Q: The target is a bacterial Xaa-Pro dipeptidase, and the binder is a 65-residue minibinder.

Target: MVAVGTPSAAQKRDFTLVLKGTMALSMAHFPRGTLSPMLDALARAPLWQHDIDFGHGTGHGVGYFLNVHEGPQSISRAVPEPHMAMQEGMITSIEPGVYRAGQWGVRIENLVLNVASERNQFGDFLKFETLTLCPIDRRCIDLSLLTQPEIAWLNGYHAEVRARLLPLVDGAARDWLLANTETL

Starting design: SVFEKKRELQEKYEGVLSNVDFFDGEDEDYATMEVLDEDGSIYEIDIYEEDGEIVVDEEELASNR

Folding the sequences together gives this model.
Amino acid sequence: MVAVGTPSAAQKRDFTLVLKGTMALSMAHFPRGTLSPMLDALARAPLWQHDIDFGHGTGHGVGYFLNVHEGPQSISRAVPEPHMAMQEGMITSIEPGVYRAGQWGVRIENLVLNVASERNQFGDFLKFETLTLCPIDRRCIDLSLLTQPEIAWLNGYHAEVRARLLPLVDGAARDWLLANTETL
Amino acid sequence: SVFEKKRELQEKYEGVLSNVDFFDGEDEDYATMEVLDEDGSIYEIDIYEEDGEIVVDEEELASNR
């Protein structure tokens, strides 16, 4: 969204579809060892339902220390290779976008950590813990496009953002944080 | 580039509070971010190119006082 005022309905729609892609992958559970390119379509599916796509990968591995280059995993249209197997402890970006040449574009990027979910008869599952603690600007959201599970995820995300940042701020900064992390 | 400058500036602040990039047109020639500075104040940082130079504008959104 261009930071020049109130977003248009078309800009809110694009922002919200990208957010749905971010959330769809963020909510995924998958068997340990799933080759990371197999997860790419999960982030694109909300956009594909509207005949929208993006020309870059959905995400890539982030080094164990911040100054280390990408790990082996890529959530993209790459050919799946064994070294791309998702393992507990991997950090990956989730960064879908929409780019309309000559008009506008938007990309939302969160970092996620692979954590254990459940071991059962179907496998040893992983899920994501979101590491990024950035409030999502609700003024850019078209609520009519969000499902109840997506609203619940976003409210949980904002509650975590609020809880983690609230001890660091007072005065007007505290008011800003509270306003930008309100439930939908 | 504008986005190279954005990544450079992210290292200077206590925390980055925005995870969204907006683009005006087809090129990545504008970036914005919200950041938490060392004393807990919140700033908006706008980065763009003007006359071949990278311009960085900083505006306080909320004081920590």
């Amino acid at each position: 969204m261009v930071a020049v005022g109130t977003p248009s309905a078309a800009q809110k729609r694009d922002f919200t579809l990208v957010l749905k892609g971010t959330m769809a992958l963020s909510m995924a559970h998958f068997p340990r060892g799933t080759l990371s390119p197999m997860l790419d379509a999960l982030a694109r599916a909300p956009l594909w339902q509207h005949d929208i796509d993006f020309g870059h990968g959905t995400g890539h591995g982030v080094g164990y220390f911040l100054n280390v280059h990408e790990g082996p995993q890529s959530i993209s249209r790459a050919v799946p290779e064994p070294h791309m197997a998702m393992q507990e402890g991997m950090i990956t970006s989730i960064e879908p976008g929409v780019y309309r040449a000559g008009q506008w574009g938007v990309r939302i990027e969160n970092l996620v950590l692979n954590v254990a979910s459940e071991r059962n008869q179907f496998g040893d599952f992983l899920k994501f813990e979101t590491l990024t603690l950035c409030p999502i600007d609700r003024r850019c959201i078209d609520l009519s496009l969000l499902t109840q599970p997506e609203i619940a995820w976003l409210n949980g995300y904002h509650a975590e953002v609020r809880a983690r940042l609230l001890p660091l701020v007072d005065g007007a900064a505290r008011d800003w944080l509270l306003a930008n992390t309100e439930t939908l | 580039s504008v986005f190279e400058k954005k990544r450079e500036l992210q290292e200077k602040y206590e925390g980055v509070l925005s995870n969204v990039d907006f683009f005006d047109g087809e090129d990545e020639d504008y970036a914005t971010m919200e950041v938490l500075d060392e004393d807990g104040s919140i700033y908006e940082i706008d980065i763009y190119e003007e006359d071949g130079e990278i311009v960085v504008d900083e505006e306080e959104l909320a004081s920590n006082r």

How does this design sit?

A: All structures and binding outcomes here are computed predictions, not measurements. The binder's first strand, around V20 to F23, runs along target G105 to E109, held by backbone hydrogen bonds and a salt bridge from binder D21 to target R107. Binder L36, I42 and A62 rest against a helical patch containing target L168, A172, A173 and W176.

Q: The first round makes I42V and A62I in the binder. Both old residues contact target A173 and W176, and A62 also meets target A172. How does the variant rank?

A: Far below the starting design in predicted binding, so both are dropped. No reliable pose emerges. Branched isoleucine may crowd the helix, or valine may leave a gap.

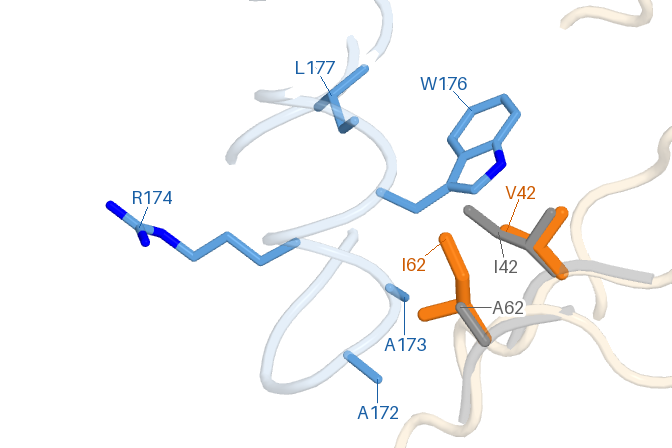
Binder A62I and I42V, overlaid on the earlier pose near target A172, A173 and W176, with old side chains gray, new ones orange and target residues blue. Here and below, any dashes link polar atoms that lie close in one sampled model; the text follows the consensus of the predictions, so the two can differ.

Q: G15Q replaces a binder loop glycine with no consistent target contact. Is it predicted to bind more strongly?

A: Yes, much more strongly, and it becomes the running best. Q15 lies against target L133 and L165, and binder N19 gains packing against target E109. Glutamine probably covers surface that glycine cannot reach, and may also steady the loop.

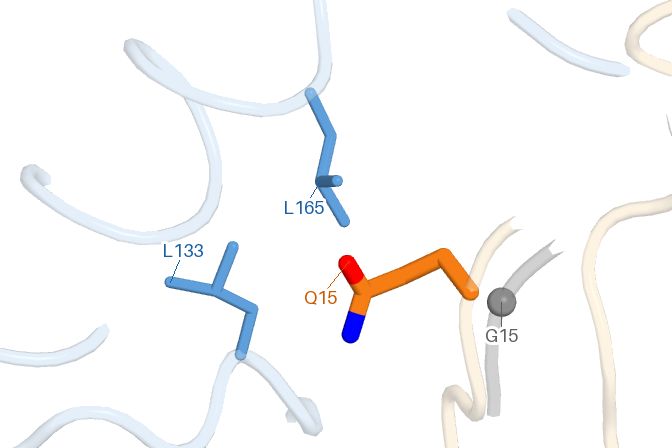
Binder G15Q beside target L133 and L165.

Q: Next come V20F, E26W, E34V and G40A. Binder V20 sits against target F15 and I108, while the others only graze the target: E26 at G102, E34 at W176, and G40 around L168. How does the binder compare afterward?

A: It is predicted to bind far worse, and none is kept. There is no dependable pose. Phenylalanine may be too large for valine's hydrophobic site, but any of the four could be responsible.

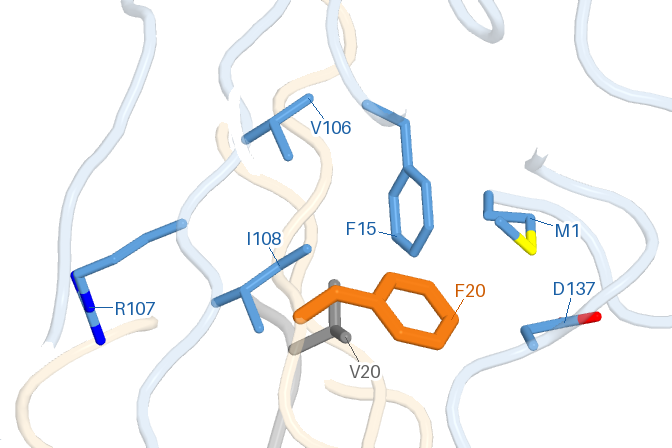
Binder V20F near target F15 and I108.

Q: Now take E11A, Q15L, N19P and N64S. Binder E11 brushes target F65 and L66, and Q15 contacts target L133 and L165. Binder N19 hydrogen-bonds to target E109 and N110 and packs against T132 and C134, while binder N64 meets target V169 and D170. Where does this rank?

A: Below the running best in predicted binding, so the set is discarded. A11 gains packing on target F65, but L15 only skims the target leucines. P19 keeps a backbone bond to target E109 and touches C134 and I136, losing asparagine's side-chain bonds. S64 stays on target D170. The losses at 15 and 19 are plausible causes, though not separable.

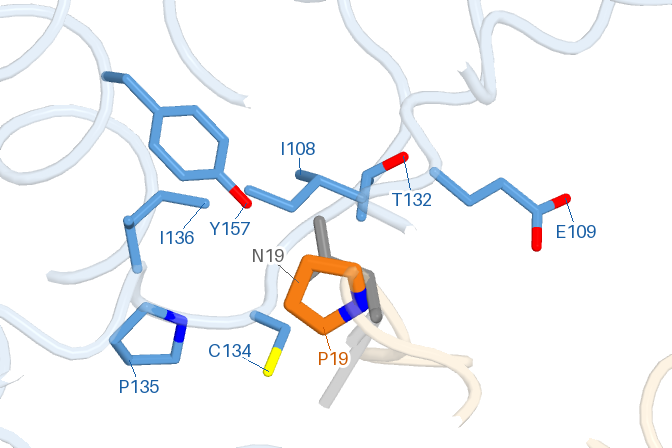
Binder N19P near target E109, T132, C134 and I136.

Q: What about N64S alone? Binder N64 touches target V169 and D170 and hydrogen-bonds to the D170 backbone. Is stronger binding expected?

A: Yes, and it is carried forward. Serine keeps both interactions with target D170 and gives up V169. Elsewhere, binder R7 no longer sits near the like-charged target R107. A smaller polar residue may fit more easily, and the previous round's decline probably came from its other replacements.

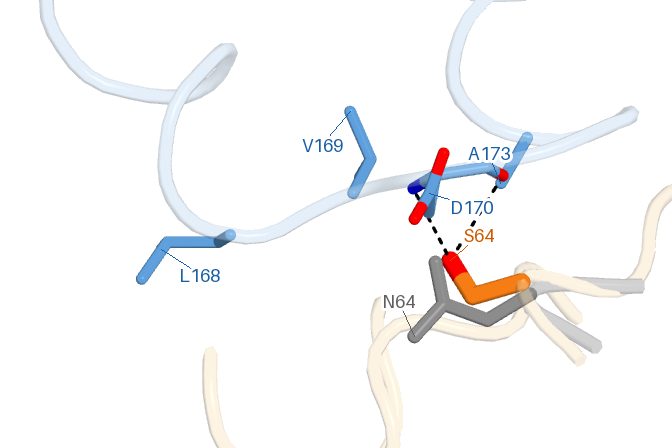
Binder N64S beside target V169 and D170.

Q: The next round combines D29N, E34K, Y43L and V55I. Binder E34 lightly touches target M1 and W176, and the rest have no regular target contact. How does it compare?

A: It is predicted to bind better, and all four join the running best. K34 now rests on target W176, binder D24 picks up target M1, and the other three replacements remain off the interface. Lysine's long, positively charged side chain suits an aromatic ring, but its contribution is not isolated.

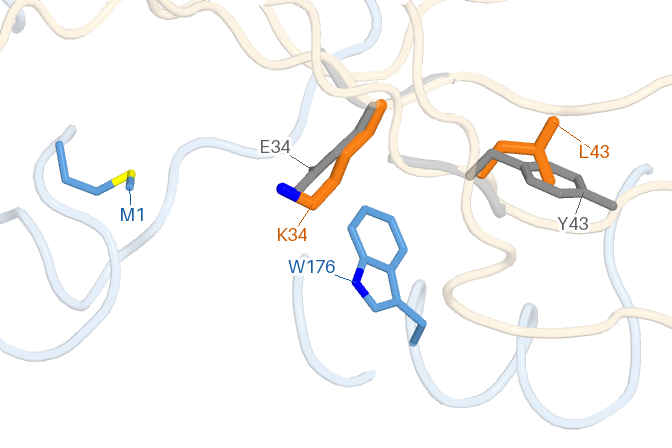
Binder E34K and Y43L, with target M1 and W176.

Q: E58R reverses the charge of a binder strand residue with no persistent target contact. How does it rank?

A: About level in predicted binding, so the running best keeps E58. Arginine finds no lasting partner either, which probably explains the indifference. Binder N19 loses its hydrogen bond to target N110 without apparent cost.

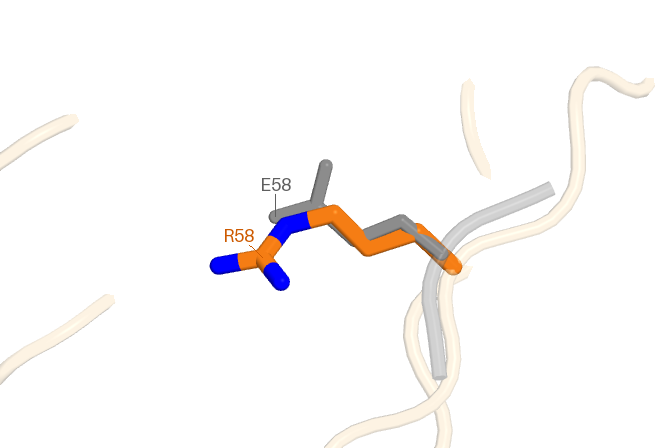
Binder E58R, with no target residue close enough to draw.

Q: Consider V16L with F22S. Binder V16 grazes target L133 and C134, and F22 nestles against target V2, A3, F15 and V106. Is this predicted to bind more strongly?

A: No, far more weakly, and neither is retained. The variant has no convincing pose. Serine likely leaves uncovered the hydrophobic patch beneath the ring, although V16L may contribute.

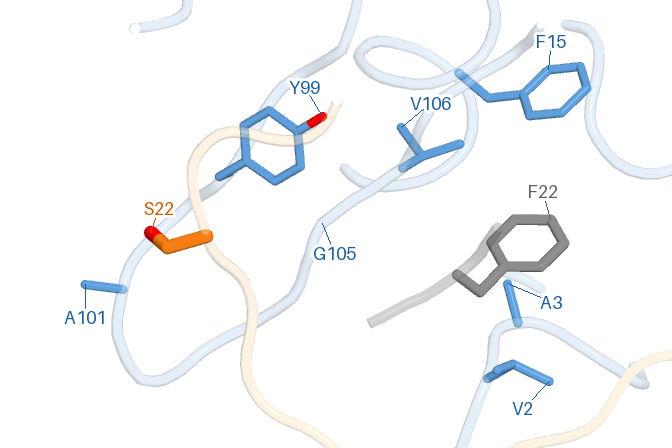
Binder F22S, overlaid on the earlier pose near target V2, A3, F15 and V106.

Q: Then comes N19A. Binder N19 pairs its backbone with target E109, hydrogen-bonds to N110 and packs against T132 and C134. How does the binder fare?

A: Predicted binding is far worse, so asparagine stays. Alanine keeps only the backbone bond. New contacts from binder K6 to target E109 and binder L17 to target C134 do not compensate. Since the N110 bond disappeared harmlessly with E58R, asparagine's fit against the target loop may matter more.

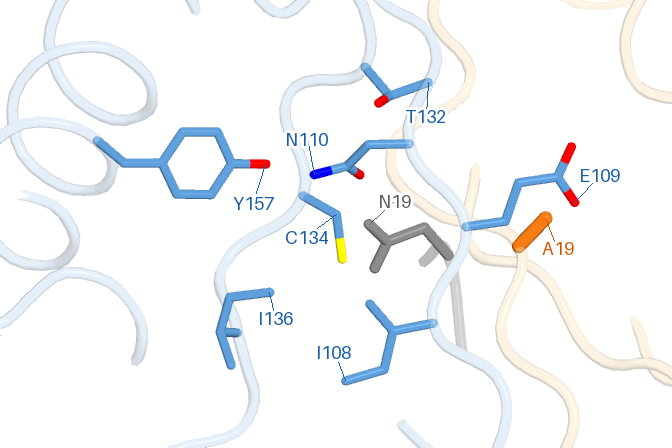
Binder N19A near target E109, N110, T132 and C134.

Q: G40S adds a side chain where binder G40 just skims target L168, V169 and A173. Where does it rank?

A: Far below the running best in predicted binding, and it is dropped. Serine hydrogen-bonds to the backbone of target L168 and binder L36 gains target V169, but contacts from binder N19 to target T132 and binder D24 to target M1 vanish. Those changes hardly explain so large a fall. Glycine may allow a close approach or backbone shape that serine cannot, which would also fit the earlier set containing G40A.

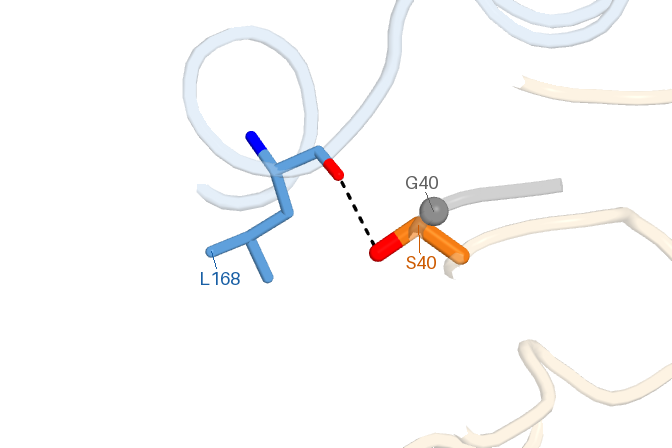
Binder G40S beside target L168.

Q: What of F22Y with F23L? Binder F22 contacts target V2, A3, F15 and V106. Binder F23 lies on target Y99, G105 and R107, with a backbone bond to G105. Is stronger binding predicted?

A: Yes, and the pair enters the running best. Y22 keeps a ring against target F15, while L23 holds target Y99 and G105, backbone bond included. Binder E28 gains a salt bridge to target R107, although the contacts with target N110 and M1 are lost. The smaller leucine may free the arginine for that pairing, but neither replacement is tested alone.

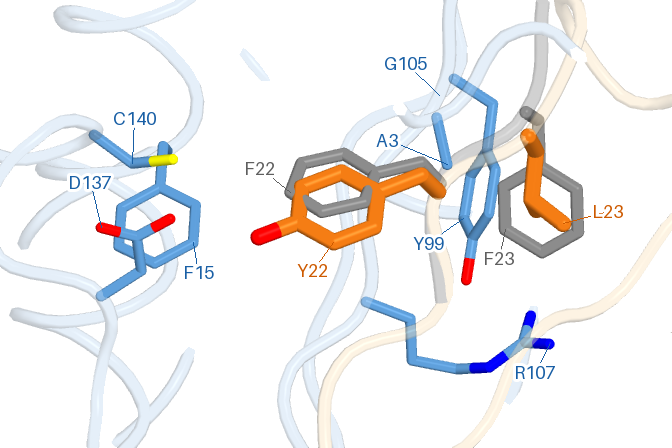
Binder F23L and F22Y near target F15, Y99, G105 and R107.

Q: D21W replaces the binder aspartate that meets target R107 through a backbone bond, packing and a salt bridge. How does the result compare?

A: It is expected to bind far worse, so D21 remains. Tryptophan keeps the backbone bond and packing, and adds a hydrogen bond to target E109. However, target R107 loses its salt bridges to both binder 21 and E28, and binder N19's contacts shift. Bulk is apparently no substitute for negative charge here.

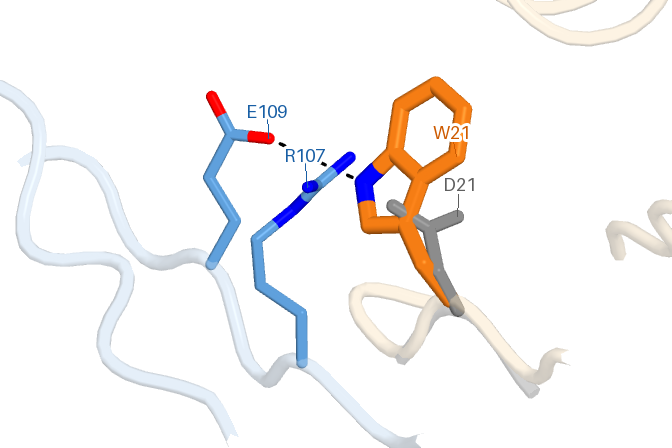
Binder D21W beside target R107 and E109.

Q: Another round makes F3D, R7L, I42W and A62Y. Binder F3 brushes target R107, and R7 contacts target N67. Binder I42 rests on target A173 and W176, and A62 on target A172 and A173. How does it rank?

A: Far below the running best in predicted binding, and all are discarded. No trustworthy pose is found. Large rings probably cannot fit where the binder presses against the target's alanines, though the replacements at 3 and 7 could also matter.

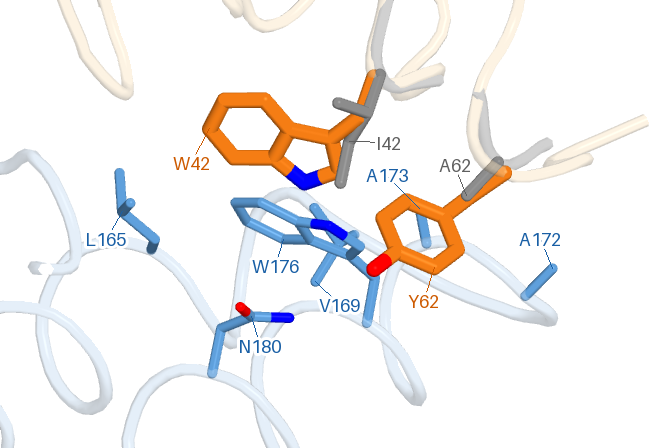
Binder A62Y and I42W, overlaid on the earlier pose near target A172, A173 and W176.

Q: L17F changes a binder loop leucine in light contact with target L133, C134, P135, L165 and W176. Is it predicted to bind more strongly?

A: No, much more weakly, so leucine stays. The variant settles into no reliable pose. Light contact need not mean spare room: leucine has neighbors all around, and a rigid ring may not fit among them.

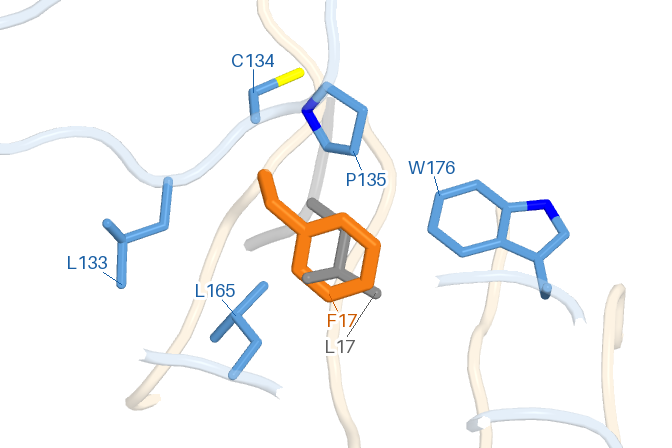
Binder L17F amid target L133, C134, P135, L165 and W176.

Q: Now take F3L, N19V, L23F and L36R. Binder F3 grazes target R107, and N19 engages target E109, T132 and C134. Binder L23 contacts target Y99 and G105, and L36 lies on target L168. How does this compare?

A: Predicted binding is far worse, and the running best is unchanged. There is no credible pose to inspect. Losing asparagine is a likely cause given N19A, and arginine may suit the target leucine poorly, but the blame cannot be assigned.

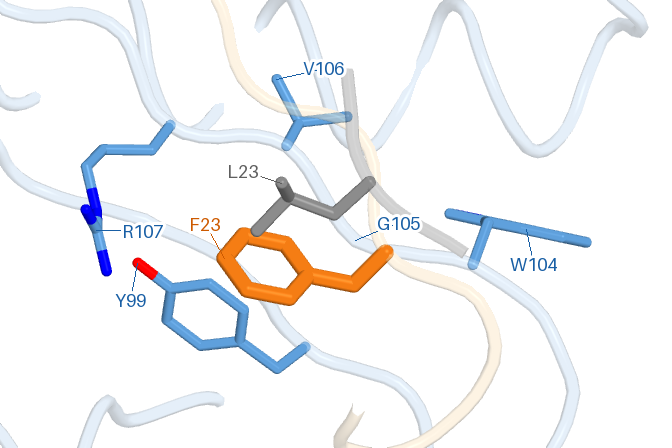
Binder L23F near target Y99, G105 and R107.

Q: Which design is best overall?

A: The one carrying G15Q, F22Y, F23L, D29N, E34K, Y43L, V55I and N64S. It is predicted to bind far better than the start, with a confidently modelled interface.

Final design: SVFEKKRELQEKYEQVLSNVDYLDGEDENYATMKVLDEDGSILEIDIYEEDGEIIVDEEELASSR

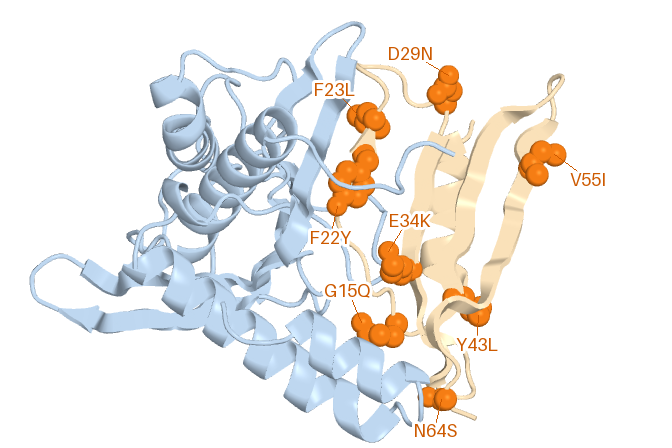
The whole final complex, with the target pale blue, the binder pale orange and side chains that differ from the start as orange spheres.

Q: What does this target want from a binder?

A: The predictions favor a strand paired with target G105 to E109, carrying asparagine at binder 19 and aspartate at 21 to meet target R107. They also favor glutamine at binder 15 against target L133 and L165, and serine at 64 beside target D170.

The evidence elsewhere comes from combined replacements and is less certain. It points to valine at binder 20 and an aromatic ring at 22 against target F15, with leucine at 23 on target Y99. The helical patch appears to suit binder K34, L36, I42 and a small A62.

The predictions argue against removing the charge at binder 21, trimming 19, enlarging L17 or adding a side chain at G40, and probably against bulk at 20, 42 and 62. An extra hydrogen bond seems to be worth little if it disturbs the fit already there.